Target: PilZ domain-containing protein, from Eubacteriales. Sequence: MDTNEEKRRIARAGYRIKGQAKYRDKFFKGEIINFSLTGFLFSSDAVIDVCEGEKLIILFQWDQEIRDMVSEITCTVIRKVKNILGLKFDVIDYDTLMYLKEKLIDITGDENKINDAFIQFIIGNKG
Binder, an 84-residue miniprotein, at the start: DFLELIKELAERVTVTYDEEKGEYYVEFADGQKLKIPEERVKQLSESEKARRVIERFRKYVGLENKSEETKLKFILIFHQVMEQ

The predicted pose of the binder on its target:
């Protein structure tokens, strides 16, 4: 493994959010290890018997002060490598999306960049 | 110009309403859906920023008698564009 992969892993360490994946009425513990306004990279503790193209639900809690508020996001699996799933949001609630946006702005320090990315996503430009 | 961008954004977003759950679904170009309870839409549409956006655009897009669907589109776009 080269140095670039290790730097990539270190850069992602600040995004880890504990959560669960629900698939066919079963729950699988794991972590959201990278996220955007459109998707998650999710690492499950155990390999989930799910195929690319299938849907599942990611559940995670907001911060400690909103302990009973569990966010649910319906996702489509777009890539699977063992226990790591590339997920695209299918259905996300407004408050969860705004929370993710706020976190991305905090992490990047660039509100305009995040807003521009969201606008391009709404319009459908892949540029 | 800014107003033409807002109109293009509004044309690209599709809104549907789920009567059983009292929720709106906003579908973006890539098929991603944003769900929002209608009470949340009311709260957002009553904000001062939302009122200014609606008032500014009513002459251009005929918003005087717009449905909740149209209001939601502009509120979401307002939050994303006007914060630049």
């Amino acid at each position: 493994m080269d140095t670039n992969e290790e730097k990539r892993r270190i850069a992602r360490a600040g995004y880890r959010i504990k959560g669960q994946a629900k698939y066919r009425d079963k729950f699988f513990k794991g972590e959201i290890i990278n996220f955007s306004l459109t998707g998650f990279l999710f690492s499950s503790d155990a390999v989930i018997d799910v195929c690319e193209g299938e849907k599942l639900i990611i559940l995670f809690q907001w911060d400690q002060e909103i302990r009973d508020m569990v966010s649910e996001i319906t996702c489509t699996v777009i890539r699977k490598v063992k226990n790591i799933l590339g997920l695209k949001f299918d259905v996300i609630d407004y408050d969860t999306l705004m929370y993710l946006k706020e976190k991305l702005i905090d992490i990047t320090g660039d509100e305009n960049k995040i807003n521009d990315a969201f606008i391009q996503f709404i319009i459908g430009n892949k540029g | 110009d800014f107003l033409e961008l807002i109109k293009e954004l509004a044309e690209r977003v599709t809104v549907t309403y789920d009567e059983e759950k009292g929720e709106y679904y906003v579908e973006f170009a890539d098929g991603q859906k944003l769900k929002i309870p209608e009470e949340r839409v009311k709260q957002l549409s009553e904000s001062e920023k939302a009122r200014r956006v609606i008032e500014r655009f009513r002459k251009y897009v005929g918003l005087e008698n717009k449905s909740e669907e149209t209001k939601l589109k502009f509120i979401l776009i307002f939050h994303q564009v006007m914060e630049q």
Every structure, contact and change in binding described here was computed, and none was measured at the bench.

Trial 1 made two mutations in the binder, Lys33 to Gln and Gln84 to Tyr. This variant was predicted to lose affinity for the target, by a plain margin, so the working design stayed as it was. Lys33 lay in the binder's third strand, where its backbone shared hydrogen bonds with target Asp90 and Ile92 and its side chain rested on target Val91. Gln33 kept all of that. At the chain's end, Gln84 had only grazed target Asn112 and Asn115, and Tyr84 touched nothing steadily. These contacts did not account for the size of the drop.

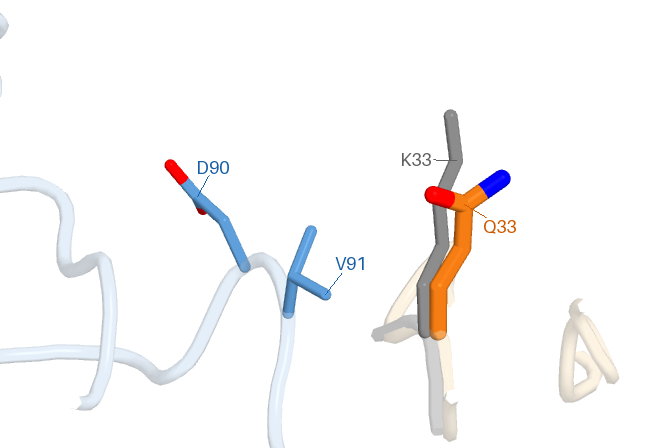
Close-up of Lys33 to Gln in the binder, with the old side chain gray, the new one orange, and target residues Asp90 and Val91 blue. Dashes in these pictures mark polar contacts in a single prediction; some don't hold up in repeat predictions, and the text doesn't count them.

Trial 2 combined Val13 to Ile, Tyr25 to Phe, Phe28 to Leu and Lys35 to Tyr. Were the binder to take on all four, the predicted result would be a large loss of binding, and none was kept. Before the change, Phe28 in strand 2 covered target Phe118, Phe121 and Ile122. Lys35 in strand 3 lay against target Val91 and Asp93, with its backbone paired to Ile92 and Tyr94. Val13 and Tyr25 made only loose contact, with target Ile122 and Val91 respectively. The model could not place the new complex reliably, so the new contacts could not be read. Tyr35 lacked the positive charge that had sat near Asp93, which may have contributed, but the four mutations could not be separated.

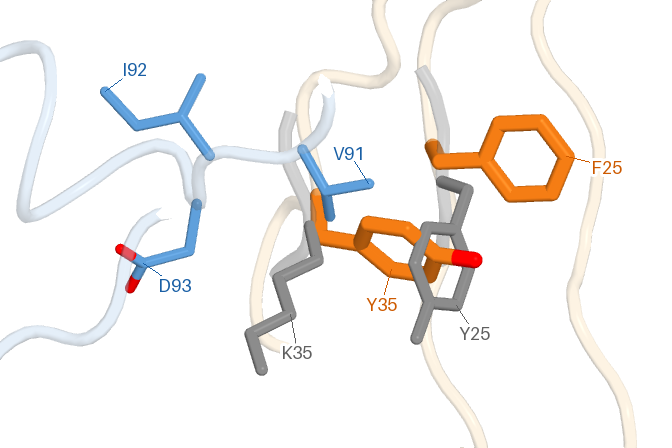
Close-up of Lys35 to Tyr and Tyr25 to Phe in the binder, with target residues Val91, Ile92 and Asp93.

Trial 3 tested Glu8 to Val, Arg12 to Leu, Arg40 to Leu and Gln84 to Met. On the matter of these four, predicted binding suffered plainly, and the working design was unchanged. Arg40, in helix 2, had leaned on target Tyr94 and formed a salt bridge with target Asp95; Leu40 kept only the Tyr94 contact. In helix 1, the side chain of Arg12 had hydrogen-bonded to the backbone of target Ile123, while Leu12 merely rested on that residue. Val8 and Met84 found no steady partner, and binder Asp30 drew off target Phe121. A likely reason was the lost charge pairing with Asp95, though the other changes may have shared in it.

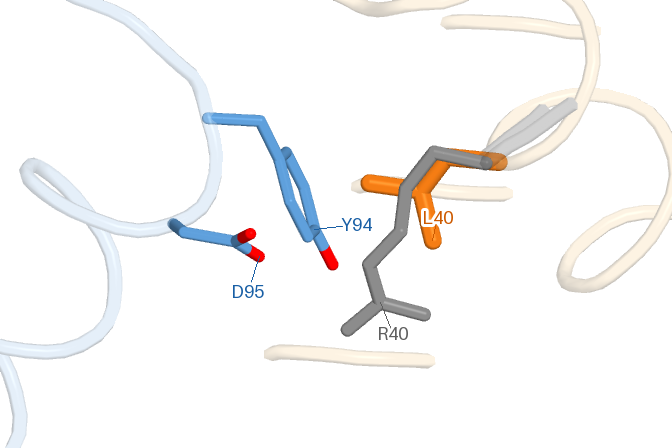
Close-up of Arg40 to Leu in the binder, with target residues Tyr94 and Asp95.

Trial 4 paired Asp30 to Trp with Gly31 to Arg. This variant was predicted to lose much of its affinity for the target, and it was dropped. Asp30, in the loop before strand 3, had made a backbone hydrogen bond to target Lys88 and touched target Phe121. Trp30 gave up the hydrogen bond but spread over target Thr38, Phe121 and Gly124. Arg31, like Gly31, came only loosely near target Asp90, while binder Gln32 gained contact with target Ile92. More contact had not meant better predicted binding; perhaps a bulky, mostly nonpolar side chain was a poor substitute for a small acid beside Lys88.

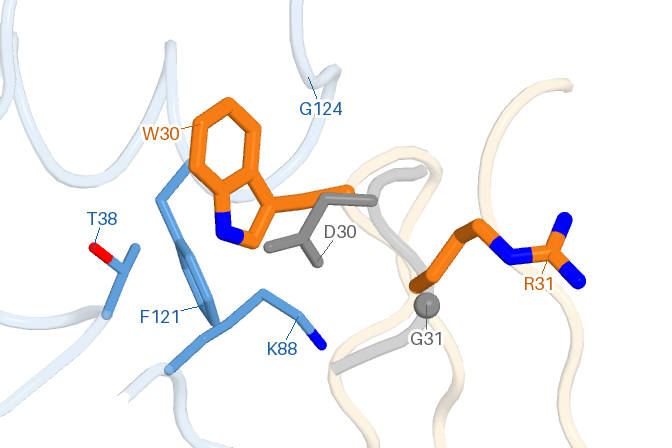
Close-up of Asp30 to Trp and Gly31 to Arg in the binder, with target residues Thr38, Lys88, Phe121 and Gly124.

Trial 5 changed two neighbors in helix 4, His79 to Phe and Gln80 to Leu. Were the binder to take on both, the predicted result would be a plain improvement in binding, so both were carried forward. His79 had grazed target Tyr94 and Lys101; Phe79 grazed those and Met98 too. The side chain of Gln80 had hydrogen-bonded to Lys101 while resting on target Phe118. Leu80 kept the Phe118 contact, and its backbone now bonded to Lys101. Nonpolar side chains probably suited the largely nonpolar surface here, but the two mutations were not tested apart.

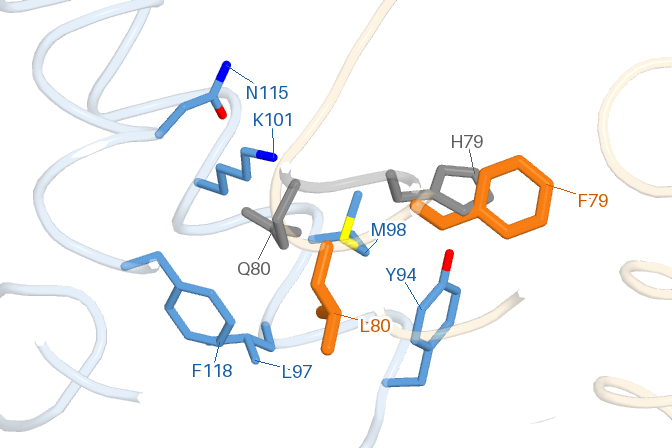
Close-up of Gln80 to Leu and His79 to Phe in the binder, with target residues Tyr94, Leu97, Met98, Lys101, Asn115 and Phe118.

Trial 6 placed Leu34 to Met and Glu83 to Tyr on the working design. On the matter of this pair, predicted binding was essentially unaffected, and neither was adopted. Leu34, in strand 3, had covered target Ile92, Tyr94 and Leu97; Met34 held the last two. Glu83 had sat against target Glu111, a residue of like charge, whereas Tyr83 only brushed Glu111 and its surroundings. Elsewhere, binder Phe28 lost target Phe118, while Tyr25 gained Val91 and Leu80 gained Tyr94. Met34 was still nonpolar, which may be why the swap was tolerated.

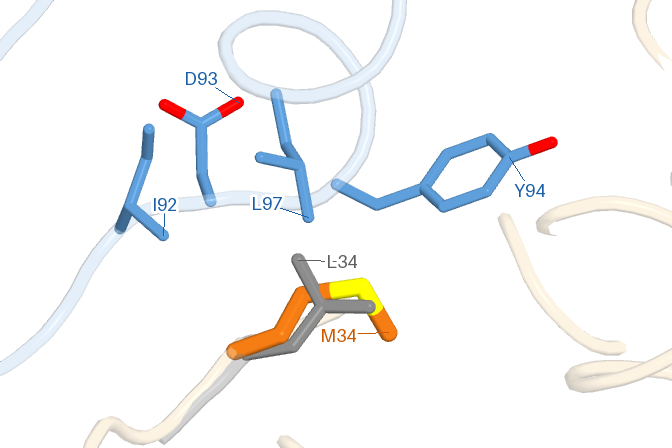
Close-up of Leu34 to Met in the binder, with target residues Ile92, Asp93, Tyr94 and Leu97.

Trial 7 made the mutations Phe28 to Lys and Asp30 to Leu. This variant was predicted to lose a great deal of affinity for the target, and the working design stood. Phe28 had filled a nonpolar patch of target Phe118, Phe121 and Ile122. Lys28 lost Phe118, though its side chain hydrogen-bonded to the backbone of Phe121. Asp30 had held a salt bridge and a backbone hydrogen bond to target Lys88; Leu30 lost both and rested on Gly124 instead. The hydrogen bond from binder Arg12 to target Ile123 vanished as well. A charged side chain on a nonpolar patch is a plausible cause, but the loss of Asp30 was tangled up with it.

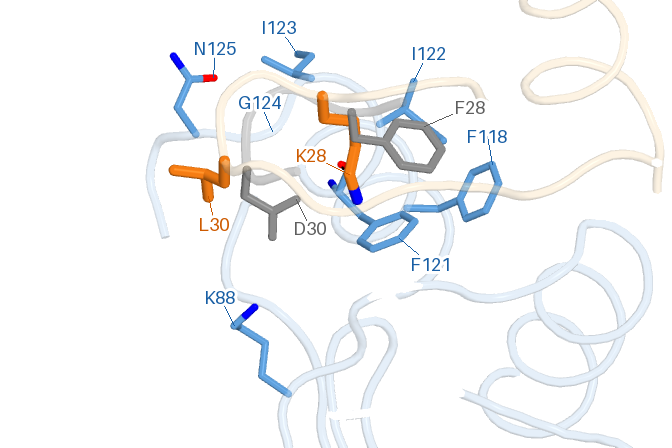
Close-up of Phe28 to Lys and Asp30 to Leu in the binder, with target residues Lys88, Phe118, Phe121, Ile122, Ile123, Gly124 and Asn125.

Trial 8 brought in Leu34 to Gln, Leu44 to Arg, Ile77 to Tyr and Met82 to Ile. Were the binder to take on this set, the predicted result would be a large loss of binding, and all four were discarded. Leu34 had covered target Ile92, Tyr94 and Leu97, and Leu44, in helix 2, had also rested on Tyr94. Ile77 and Met82, in helix 4, had been marginal, the first near target Ile122 and the second near Lys101 and Asn115. No dependable placement came out for the new complex. Polar Gln34 and charged Arg44 probably fitted the nonpolar surroundings badly, though their shares could not be told apart.

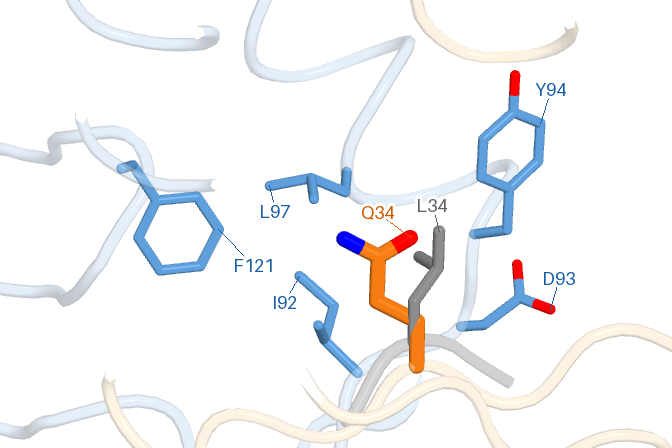
Close-up of Leu34 to Gln in the binder, with target residues Ile92, Asp93, Tyr94, Leu97 and Phe121.

Trial 9 joined Tyr25 to Asn, Ala29 to Gly, Ile36 to Leu and Leu44 to Ile. On the matter of these four, predicted binding suffered plainly, and the working design was retained. Leu36 and Ile44 both stayed on target Tyr94, as their predecessors had. Gly29 gained paired backbone hydrogen bonding with target Ile122, while Asn25 lost the faint touch on Val91. Nearby, binder Phe28 came away from target Phe118, and Asp30 lost its salt bridge to Lys88 and its contact with Phe121. The contacts singled out no one mutation as responsible.

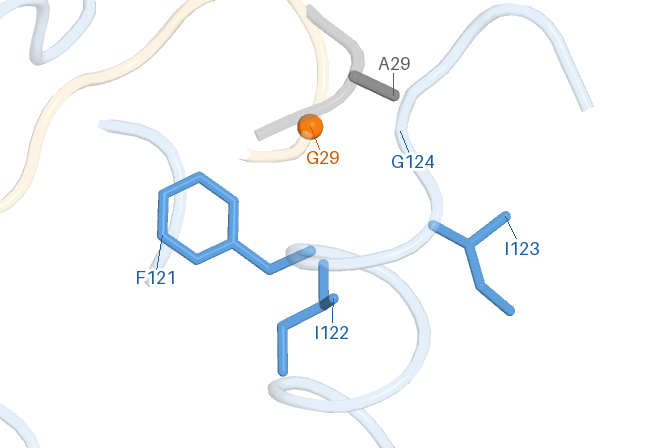
Close-up of Ala29 to Gly in the binder, with target residues Phe121, Ile122, Ile123 and Gly124.

Trial 10 shortened two side chains, Leu34 to Val and Leu44 to Ser. This variant was predicted to lose affinity for the target, again plainly, and was not kept. Val34 held target Tyr94 and Leu97 but let go of Ile92. Ser44 lost Tyr94 altogether, though binder Phe79 and Leu80 moved onto that residue. Leu80 gave up its backbone hydrogen bond to Lys101, and Val81 its contact with Ile119. Small, polar Ser44 probably could not cover the aromatic Tyr94 as Leu44 had.

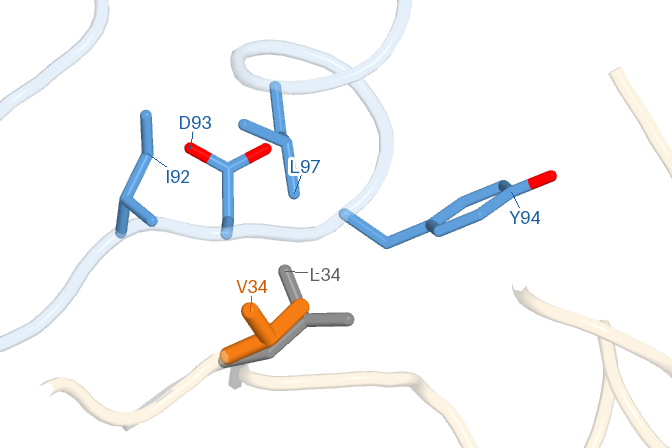
Close-up of Leu34 to Val in the binder, with target residues Ile92, Asp93, Tyr94 and Leu97.

Trial 11 combined Asp30 to Gln with Phe79 to Leu. Were the binder to take on both, the predicted result would be no real change in binding, so the working design kept Asp30 and Phe79. Gln30 lost the salt bridge to target Lys88, but its side chain hydrogen-bonded to the backbone of Gly124. Leu79 settled on target Tyr94 and made a backbone hydrogen bond to it, while neighboring Leu80 lost its own to Lys101. The new contacts may have offset the old.

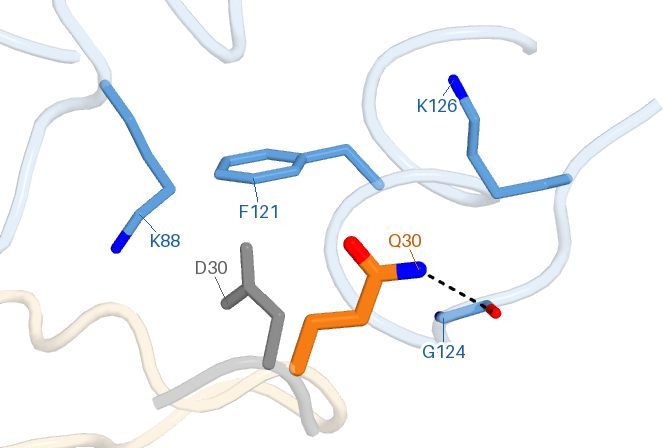
Close-up of Asp30 to Gln in the binder, with target residues Lys88, Phe121, Gly124 and Lys126.

Trial 12 applied Ala29 to Pro, Lys33 to Ile, Met82 to Tyr and Glu83 to Gly. On the matter of these four, predicted binding improved plainly, and all were carried forward. Pro29 rested on target Ile122, which Ala29 had only grazed. Ile33 kept the backbone pairing with Asp90 and Ile92. Tyr82 reached loosely toward Ile119 as well as Lys101 and Asn115, and Gly83 removed the negative charge beside target Glu111. Binder Val81 also gained a backbone hydrogen bond to Lys101. The added nonpolar contact at Pro29 may have helped, but no mutation was isolated.

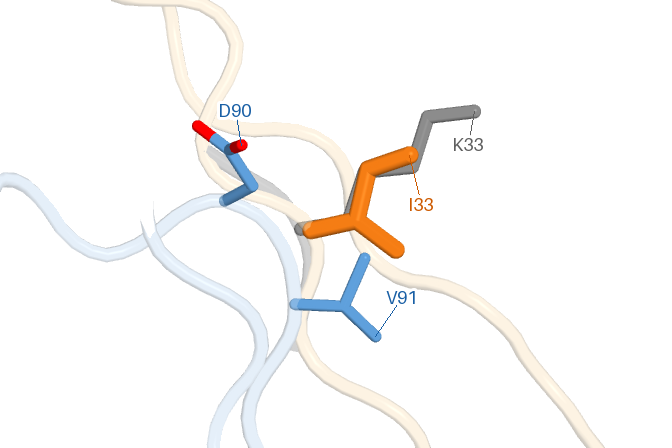
Close-up of Lys33 to Ile in the binder, with target residues Asp90 and Val91.

Trial 13 tried Leu9 to Met and Gln84 to Asn. This variant was predicted to keep the affinity of the working design, which was left alone. Met9, in helix 1, covered target Ile119, Ile122 and Ile123 just as Leu9 had, one nonpolar side chain standing in for another. Asn84 only skimmed Glu111, and binder Asp30 lost its salt bridge to Lys88.

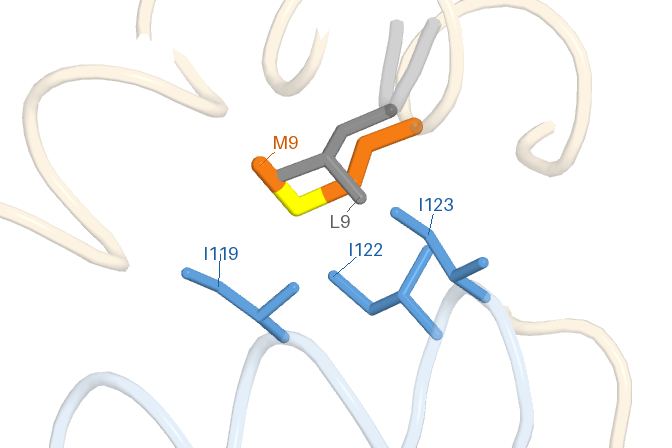
Close-up of Leu9 to Met in the binder, with target residues Ile119, Ile122 and Ile123.

Trial 14 repeated Leu9 to Met, this time with Glu39 to Lys. Were the binder to take on this pair, the predicted result would be no appreciable change in binding, and neither was adopted. Met9 again held the same three isoleucines. Residue 39, in helix 2, had no steady target contact before or after, so its reversed charge had little nearby to act on.

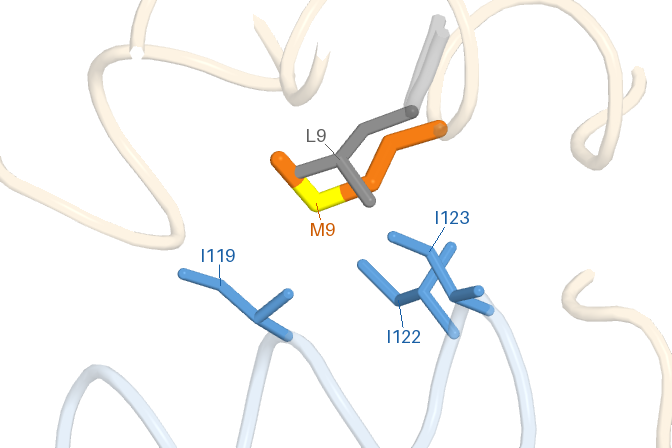
Close-up of Leu9 to Met, tested with Glu39 to Lys, in the binder, with target residues Ile119, Ile122 and Ile123.

Trial 15 cut Leu80 to Ala and changed Gln84 to Asn. On the matter of these two, predicted binding was about level, and the working design held. Ala80 only grazed target Tyr94 and Phe118 and lost the backbone hydrogen bond to Lys101. Phe79, next to it, moved onto Tyr94, which may have compensated.

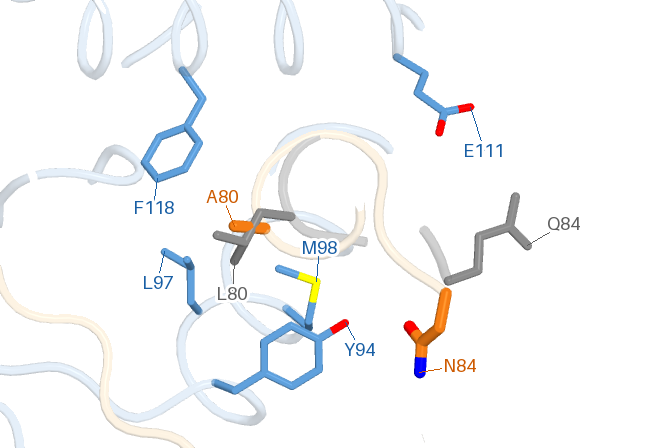
Close-up of Leu80 to Ala and Gln84 to Asn in the binder, with target residues Tyr94, Leu97, Met98, Glu111 and Phe118.

Trial 16 altered strand 3 with Gln32 to Thr and Ile33 to Lys. This variant was predicted to keep the affinity of the working design, and was set aside. Gln32 had lain on target Phe89 and Phe121. Thr32 lost Phe121, but its side chain hydrogen-bonded to Lys88 and to the backbone of Phe89. Lys33 preserved the backbone pairing, which does not depend on the side chain's charge.

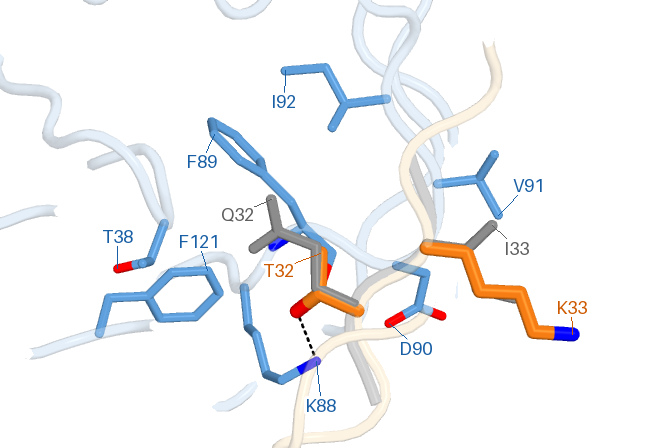
Close-up of Gln32 to Thr and Ile33 to Lys in the binder, with target residues Thr38, Lys88, Phe89, Asp90, Val91, Ile92 and Phe121.

Trial 17 introduced Ile33 to Glu, Lys35 to Arg, Arg40 to Lys and Leu80 to Asp. Were the binder to take on all four, the predicted result would be a large loss of binding, and none was kept. Arg35 and Lys40 preserved their charges, and Lys40 its salt bridge to target Asp95. Glu33 kept the backbone pairing. Asp80, however, lost target Phe118 and the hydrogen bond to Lys101, and only grazed Tyr94. A charged side chain in that nonpolar spot was the likeliest culprit, though not an isolated one.

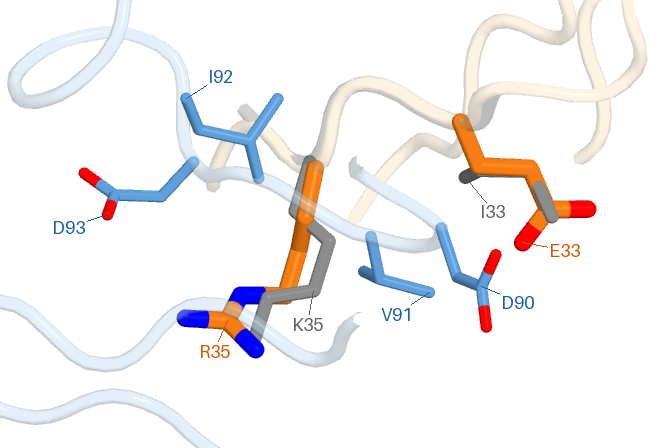
Close-up of Lys35 to Arg and Ile33 to Glu in the binder, with target residues Asp90, Val91, Ile92 and Asp93.

The best design overall was therefore the one reached in trial 12, carrying Pro29, Ile33, Phe79, Leu80, Tyr82 and Gly83, with predicted binding far better than at the start. Final binder: DFLELIKELAERVTVTYDEEKGEYYVEFPDGQILKIPEERVKQLSESEKARRVIERFRKYVGLENKSEETKLKFILIFFLVYGQ

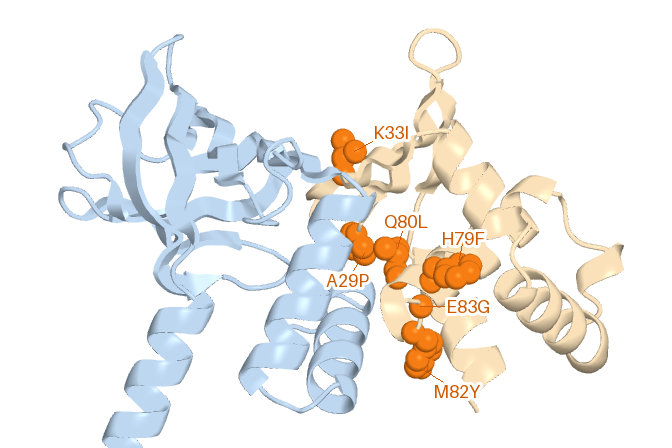
The whole final complex, with the target pale blue, the binder pale orange, and the side chains that differ from the start shown as orange spheres.

Taken together, the predictions favored a nonpolar binder face against this target. Position 9 accepted Leu or Met over the target's isoleucines. Phe28 covered Phe118, Phe121 and Ile122, and both sets that replaced it fared much worse. Positions 34 and 44 appeared to want nonpolar side chains around Tyr94; Met34 was tolerated, while sets with polar or charged replacements there lost ground. Position 80 took Leu or Ala, but Asp80 came with a large loss.

Around that face, the predictions favored charge and polarity in a few places: Arg40 opposite Asp95, Lys35 near Asp93, and a modest polar residue at 30, where Asp and Gln held up but the sets with Trp or Leu did not. Position 33 contributed mainly through its backbone, with Ile and Lys about equal; the sets with Gln or Glu did worse, for reasons left unresolved. Pro29 and Gly83 arrived in a favorable set, so their separate worth remains open. The things to avoid were charges placed on the nonpolar patch and bulky nonpolar groups beside Lys88.